Interviewer: Which surface of the target does the binder cover?

Designer: Mostly one helix of this ZAD domain-containing protein from Cellia, along with a neighboring loop and the edge of another helix.

Interviewer: The target sequence is MSTAAMDVEARNAGRDTRCRLCLKKIEIAQTAGIDLLENQDINRLLLDVYRVEVLQTDEGPTMICVPCYSLLVHYYKLRIRCLSLRKNFRLNQSVLLAQINAFRGKN

The starting binder is a nanobody, numbered sequentially along its chain: QVQLQESGGGLVQAGSSLRLACAATGSTVEDLTMGWYRQAPGKQRGMVAIIAPLNLKLYADSVKGRFTISRDNAKNTVYLQMNSLKPEDTATYYCHALMVRVSGGRSAEFDYWGQGTQVTVSS

The predicted pose of the binder on its target:
Amino acid sequence: MSTAAMDVEARNAGRDTRCRLCLKKIEIAQTAGIDLLENQDINRLLLDVYRVEVLQTDEGPTMICVPCYSLLVHYYKLRIRCLSLRKNFRLNQSVLLAQINAFRGKN
Amino acid sequence: QVQLQESGGGLVQAGSSLRLACAATGSTVEDLTMGWYRQAPGKQRGMVAIIAPLNLKLYADSVKGRFTISRDNAKNTVYLQMNSLKPEDTATYYCHALMVRVSGGRSAEFDYWGQGTQVTVSS
Repeated sequence: MSTAAMDVEARNAGRDTRCRLCLKKIEIAQTAGIDLLENQDINRLLLDVYRVEVLQTDEGPTMICVPCYSLLVHYYKLRIRCLSLRKNFRLNQSVLLAQINAFRGKN
Repeated sequence: QVQLQESGGGLVQAGSSLRLACAATGSTVEDLTMGWYRQAPGKQRGMVAIIAPLNLKLYADSVKGRFTISRDNAKNTVYLQMNSLKPEDTATYYCHALMVRVSGGRSAEFDYWGQGTQVTVSS
């Protein structure tokens, strides 16, 4: 075991190294886990998209794997697109209502 | 299919800098999780740096502060700037891409690897 591998292993000793979302083991020595306690932007995104909150006091995993992060971002982008469409539809309703009111005022 | 082409490896002296490039075809690098892994003789391949969607960057502890990963969407290329190189950075560096596809409410993961580029740091 290399010095770098031992440092990573020692830093994560006693920590649950499974992904919080899929529960698959993250092979920390060979790949990355995303530490949600160190990445508040991602933890907030997780809460916004999935309504999942990860706290320092949690007894379970506090990391997510990269594939689950990629899926999270996919749904975030879809949510943003849906909000944009909803805003456009609301604007179109306002235009229609104004046209109806203008027609009624001319009668 | 995603295809990855690495470049920028070589032999340098300790304290020097190198910049690796990984050009991708078959998908947009903005939508992929891309990164660099390295393997020295007798050791397992290990993560060096990853850039994921929304510009999330992750680094191995051994390279933090010395290496910087970046993405150029116009060139569809990911870079690894390696500063203050040490002999222990000597390895074959592999570009990696992770694609996550969603269809019918299910997801699938696909891993793509480059052929590797050698980085040798002499003391």

How do they meet?

Designer: The binder's CDR2 lies against target I34, I42, Y69 and V73, while CDR3 follows the main helix from V66 to H74. CDR1 reaches target S70 and K77, and the framework meets the loop at Q30 to A32. All structures and binding effects here are computed, with no experimental test behind them. Each design is compared with the incumbent, the best so far.

Interviewer: What does L56Q in CDR2 do?

Designer: It is predicted to weaken binding sharply. The leucine rests among target I34, I42 and Y69, and with glutamine there is no reliable placement of the binder. A polar amide probably suits this greasy patch poorly.

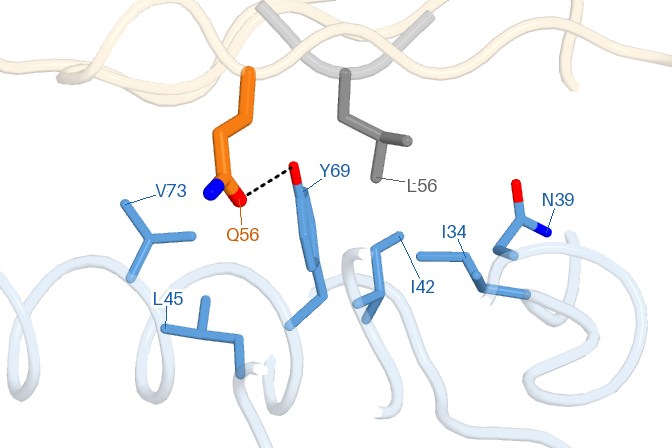
L56Q near target I34, I42 and Y69, with the old side chain gray, the new one orange and target residues blue. These views use one predicted model apiece and draw its polar contacts as dashes; the text goes by what most predictions agree on, which may be fewer bonds.

Interviewer: What about A52K in CDR2, with L98S and S107D in CDR3?

Designer: That design scores far below the incumbent. Binder A52 contacts target Y69, L98 covers V66 and P67, and S107 grazes L71. The variant has no dependable pose. Charged or polar groups may be unwelcome beside these hydrophobic residues, but I cannot single out one edit.

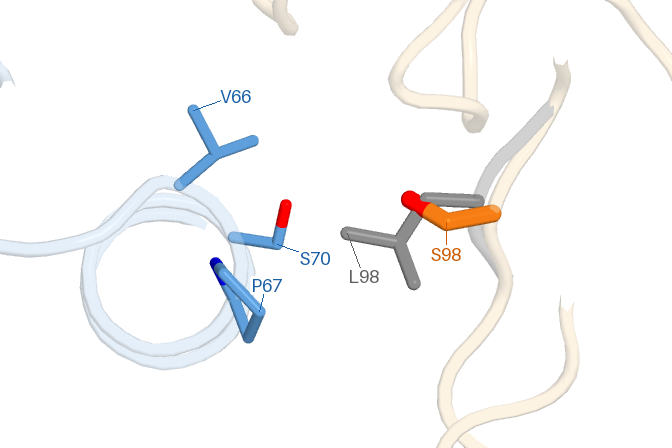
L98S laid onto the earlier design's pose, beside target V66, P67 and S70.

Interviewer: And T33H in CDR1 with L58Y in CDR2?

Designer: The pair is predicted to be very damaging. The threonine touches target V66 and hydrogen-bonds to S70, while the leucine meets A32. Both replacements bring rings that could crowd the interface, though the resulting arrangement is too uncertain to show it.

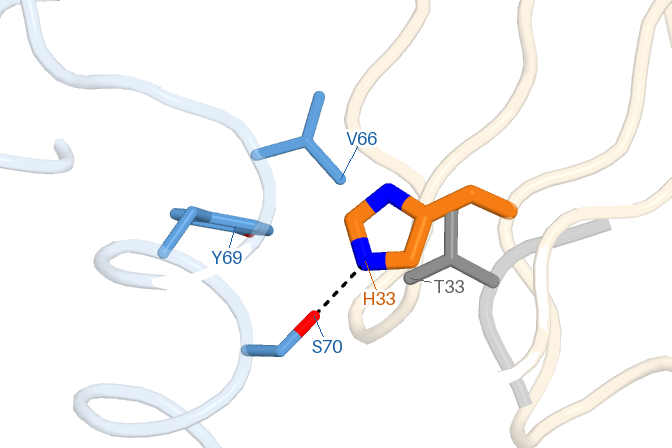
T33H with target V66, Y69 and S70.

Interviewer: How do L98V and V100G fare in CDR3?

Designer: They come out far behind in the prediction. Binder L98 lies over target V66 and P67, and V100 against S70. No clear binding position survives. Trimming both side chains plausibly removes needed surface, and glycine may also loosen the loop.

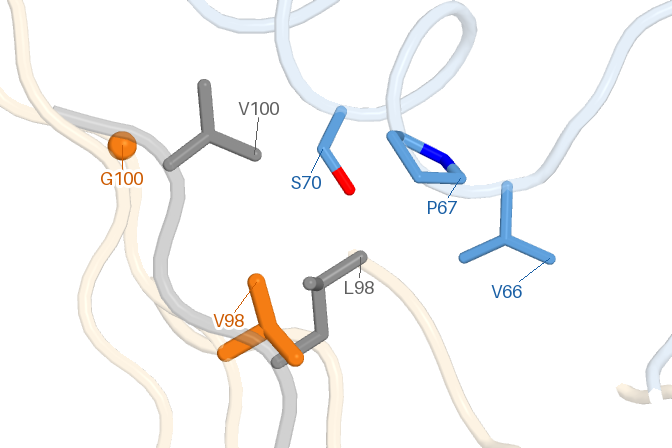
L98V and V100G opposite target V66, P67 and S70.

Interviewer: What happens with R101S, E109Y and F110Y, all in CDR3?

Designer: They are predicted to strengthen binding, and this becomes the incumbent. Where the glutamate meets only target P67, Y109 also reaches L71, and binder V100 picks up target H74. An aromatic ring seems a better partner for proline and leucine than a carboxylate. Binder positions 101 and 110 make no lasting contact before or after, but could contribute through loop shape.

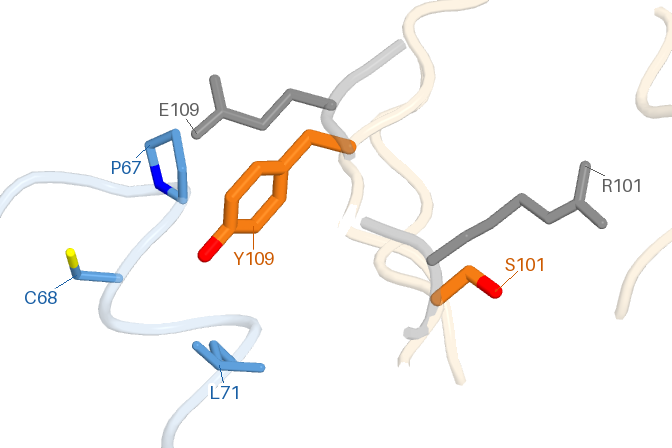
E109Y and R101S, with target P67, C68 and L71.

Interviewer: Suppose we combine A52L and P53L in CDR2 with Y109E.

Designer: That scores level with the incumbent, which stays. L52 extends from target Y69 to I34 and V66. L53 keeps the backbone hydrogen bond to Y69 and the V73 contact, adding S70. However, E109 gives up target L71, binder D31 loses its salt bridge to K77, and L54 and L56 lose target Y76 and I34, respectively. Gains and losses may cancel.

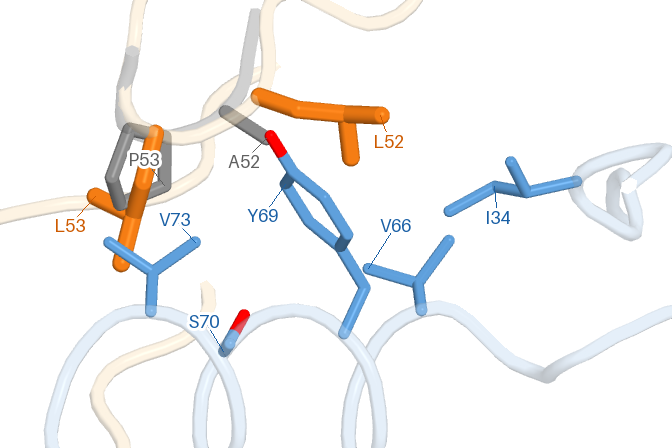
P53L and A52L beside target I34, V66, Y69, S70 and V73.

Interviewer: And A52L paired with S107P?

Designer: This comes out ahead in the prediction and becomes the incumbent. Leucine again spans target I34, V66 and Y69, apparently filling hydrophobic space that alanine leaves open. Proline keeps serine's contact with target L71 and may stiffen CDR3. Binder L56 lets go of target I42, and L58 of I34. Either edit, or both, could supply the gain.

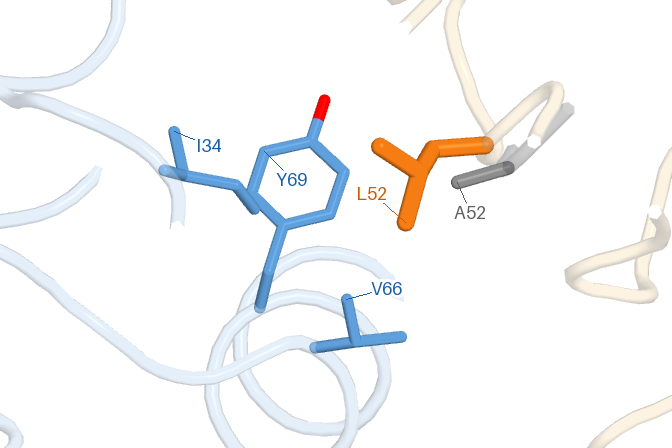
A52L among target I34, V66 and Y69.

Interviewer: What does V100P do in CDR3?

Designer: It is computed to be unfavorable. Proline touches the same target residues as valine: S70, L71 and H74. Elsewhere, binder T33 loses target V66 while L58 regains I34. The contacts don't explain the result well, though proline's backbone constraint could be responsible.

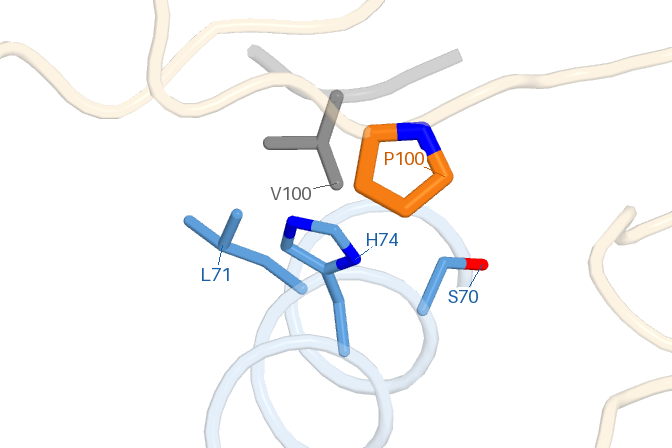
V100P facing target S70, L71 and H74.

Interviewer: How about L56E together with L98V?

Designer: Predicted binding weakens greatly, and the binder has no well-defined pose. L56 covers target I34 and Y69, so glutamate would put a charge on a hydrophobic patch near the acidic D41. Valine also shortens the side chain over target V66 and P67. Both are plausible costs.

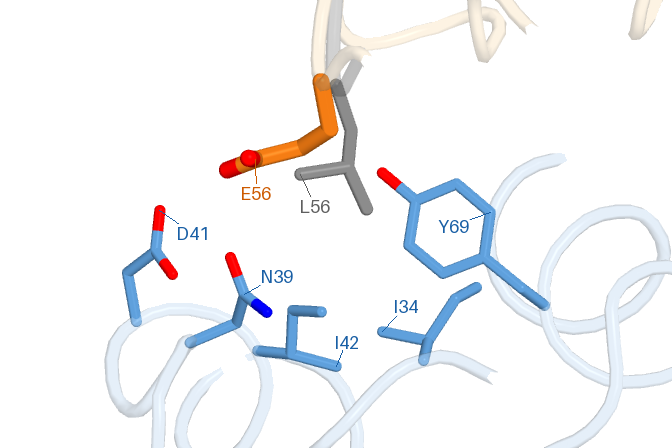
L56E laid onto the earlier design's pose, near target I34, D41, I42 and Y69.

Interviewer: What about T33A alone?

Designer: It is predicted to be advantageous and is carried forward. Alanine only brushes target V66 and S70, giving up threonine's hydrogen bond, while binder L58 regains target I34. My inference is that a smaller residue lets the surrounding surfaces settle together, which also fits the poor showing of the histidine design. A hydrogen bond need not be worth the room it takes.

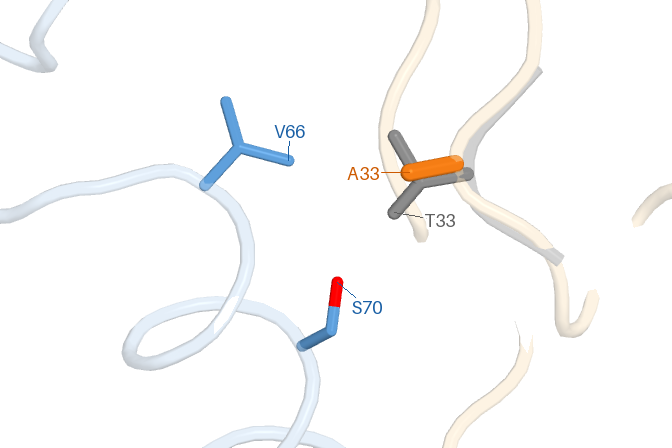
T33A next to target V66 and S70.

Interviewer: What follows from I50M and L58D in CDR2, plus P107E?

Designer: The design scores below the incumbent. Methionine reaches target A32 and V66, where isoleucine only skims V66. But D58 keeps only A32, losing I34, and E107 sets a charge against L71. Binder M47 also loses its backbone hydrogen bond to target Q30, and V100 loses H74. Methionine's added reach seems insufficient to offset all that.

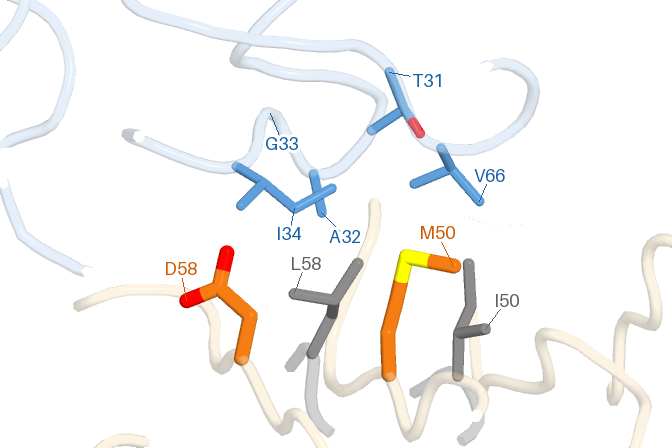
L58D and I50M near target A32, I34 and V66.

Interviewer: And P53G with L54N in CDR2?

Designer: They are computed to be strongly unfavorable. Both original residues lean on target V73, and neither replacement does. Glycine also drops the backbone hydrogen bond to target Y69, although asparagine forms its own. Binder L52 loses target V66, L56 loses I34, and the M47 bond to Q30 disappears. A more flexible, polar loop probably seats less well.

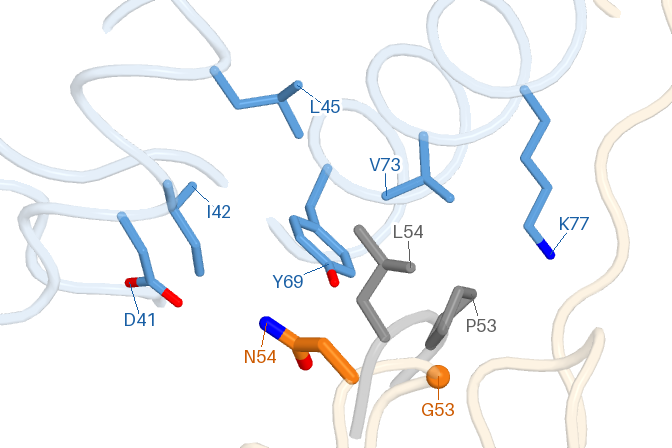
L54N and P53G with target Y69, V73 and K77.

Interviewer: How does L52W do alongside P53L?

Designer: It falls far behind in the prediction, with no trustworthy arrangement of the complex. Binder L52 fits among target I34, V66 and Y69, and P53 meets Y69 and V73. Since P53L also appears in the design that ties, I suspect tryptophan's bulk, without being able to isolate it.

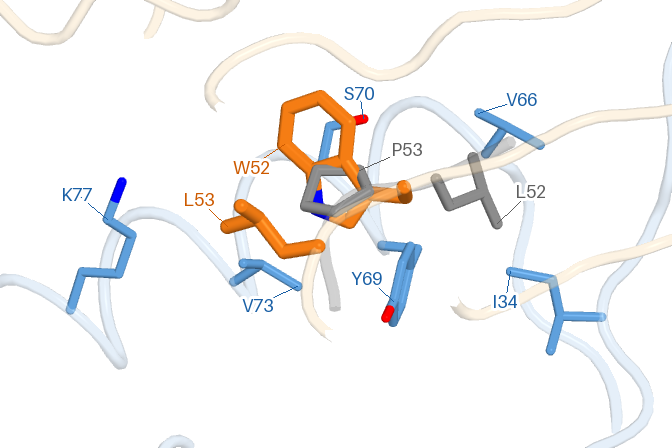
L52W and P53L beside target I34, V66, Y69 and V73.

Interviewer: What about L52F and L56Y?

Designer: That pair is predicted to weaken binding substantially. F52 keeps leucine's partners, and Y56 adds target I42 and a hydrogen bond to N39. Binder L54 even regains target Y76. Yet M47 loses target Q30 and T31, and L58 loses I34. The larger rings may lever the binder away from the target's loop, so local gains can mislead.

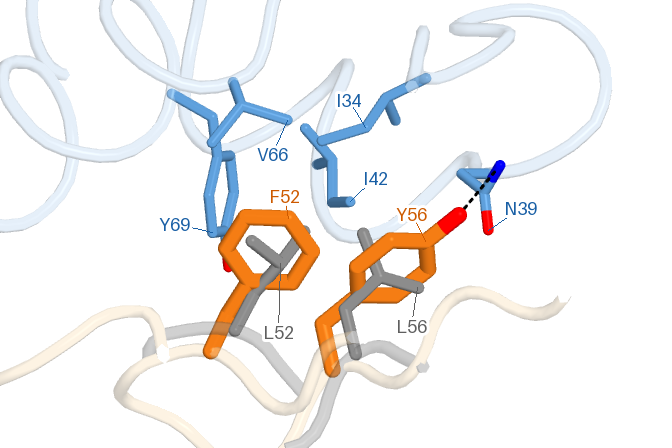
L56Y and L52F among target I34, N39, I42, V66 and Y69.

Interviewer: What do D31L in CDR1, L56V and V100I do together?

Designer: They come out behind in the prediction. Leucine cannot make the aspartate's salt bridge to target K77. V56 trades target I34 for I42 while keeping Y69, and I100 retains L71 but loses S70 and H74. The M47 bond to target Q30 goes too. Even swaps among hydrophobic residues seem to disturb the fit, though the lost charge pair may matter as much.

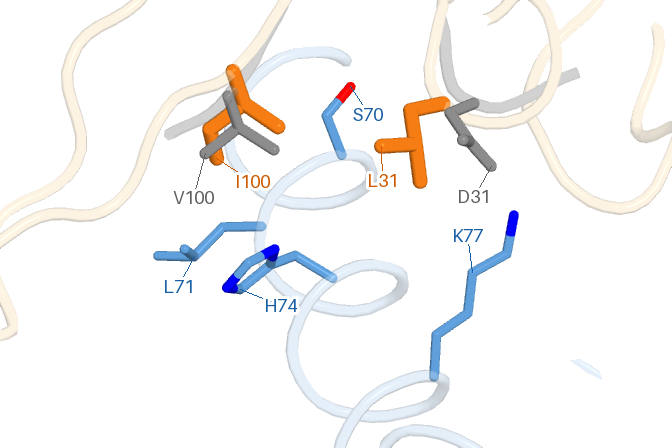
V100I and D31L with target S70, L71, H74 and K77.

Interviewer: And L56D with V100I and Y109E?

Designer: The combination scores far below the incumbent. D56 leaves target I34 and Y69 for I42 and sits near D41, where like charges should repel. I100 exchanges target H74 for P67, and E109 still touches P67. Binder M47 loses target Q30 and T31, and P53 loses its bond to Y69. The aspartate is a likely contributor, but it isn't isolated.

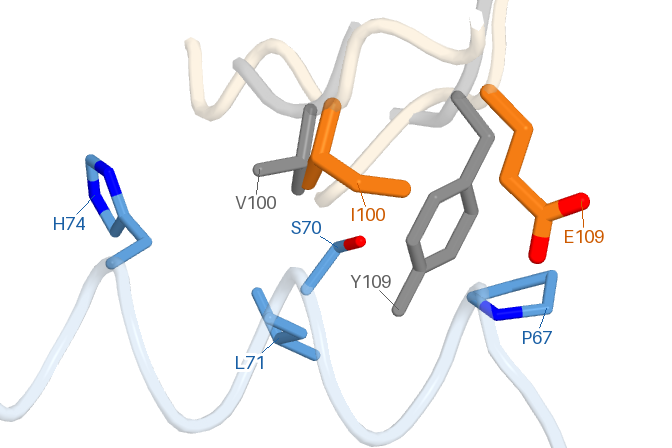
V100I and Y109E against target P67, S70, L71 and H74.

Interviewer: Which design is best overall?

Designer: The one carrying T33A, A52L, R101S, S107P, E109Y and F110Y. It is predicted to bind far better than the start, with moderate confidence in the modeled interface. Its sequence is QVQLQESGGGLVQAGSSLRLACAATGSTVEDLAMGWYRQAPGKQRGMVAIILPLNLKLYADSVKGRFTISRDNAKNTVYLQMNSLKPEDTATYYCHALMVSVSGGRPAYYDYWGQGTQVTVSS

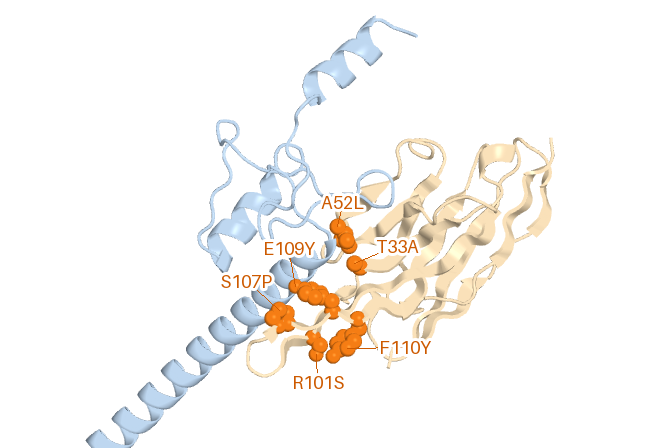
The final complex, with the target pale blue, the binder pale orange and side chains that differ from the start as orange spheres.

Interviewer: So what does this target want from a binder?

Designer: The predictions favor closely fitted hydrophobic side chains. In CDR2, that means leucines at 52, 56 and 58 around target I34, with L52 and L56 also covering Y69, and P53 and L54 against V73. In CDR3, it means L98 over target V66 and P67, V100 against S70, L71 and H74, and V102 by H74 and Y75. The favored design also has P107 on target L71, Y109 on P67 and a small alanine at binder position 33.

Its polar contacts include binder D31 with target K77, Q44 and the M47 backbone with Q30, and the P53 backbone with Y69. Several losing designs give up that M47 bond.

The predictions argue against glutamine at binder 56 and proline at 100. With less certainty, because the edits come in groups, they disfavor acids at 56 and 58, aromatic rings at 52 and 56, and shorter side chains at 98. Extra contacts are not favored when they come at the expense of the fit elsewhere.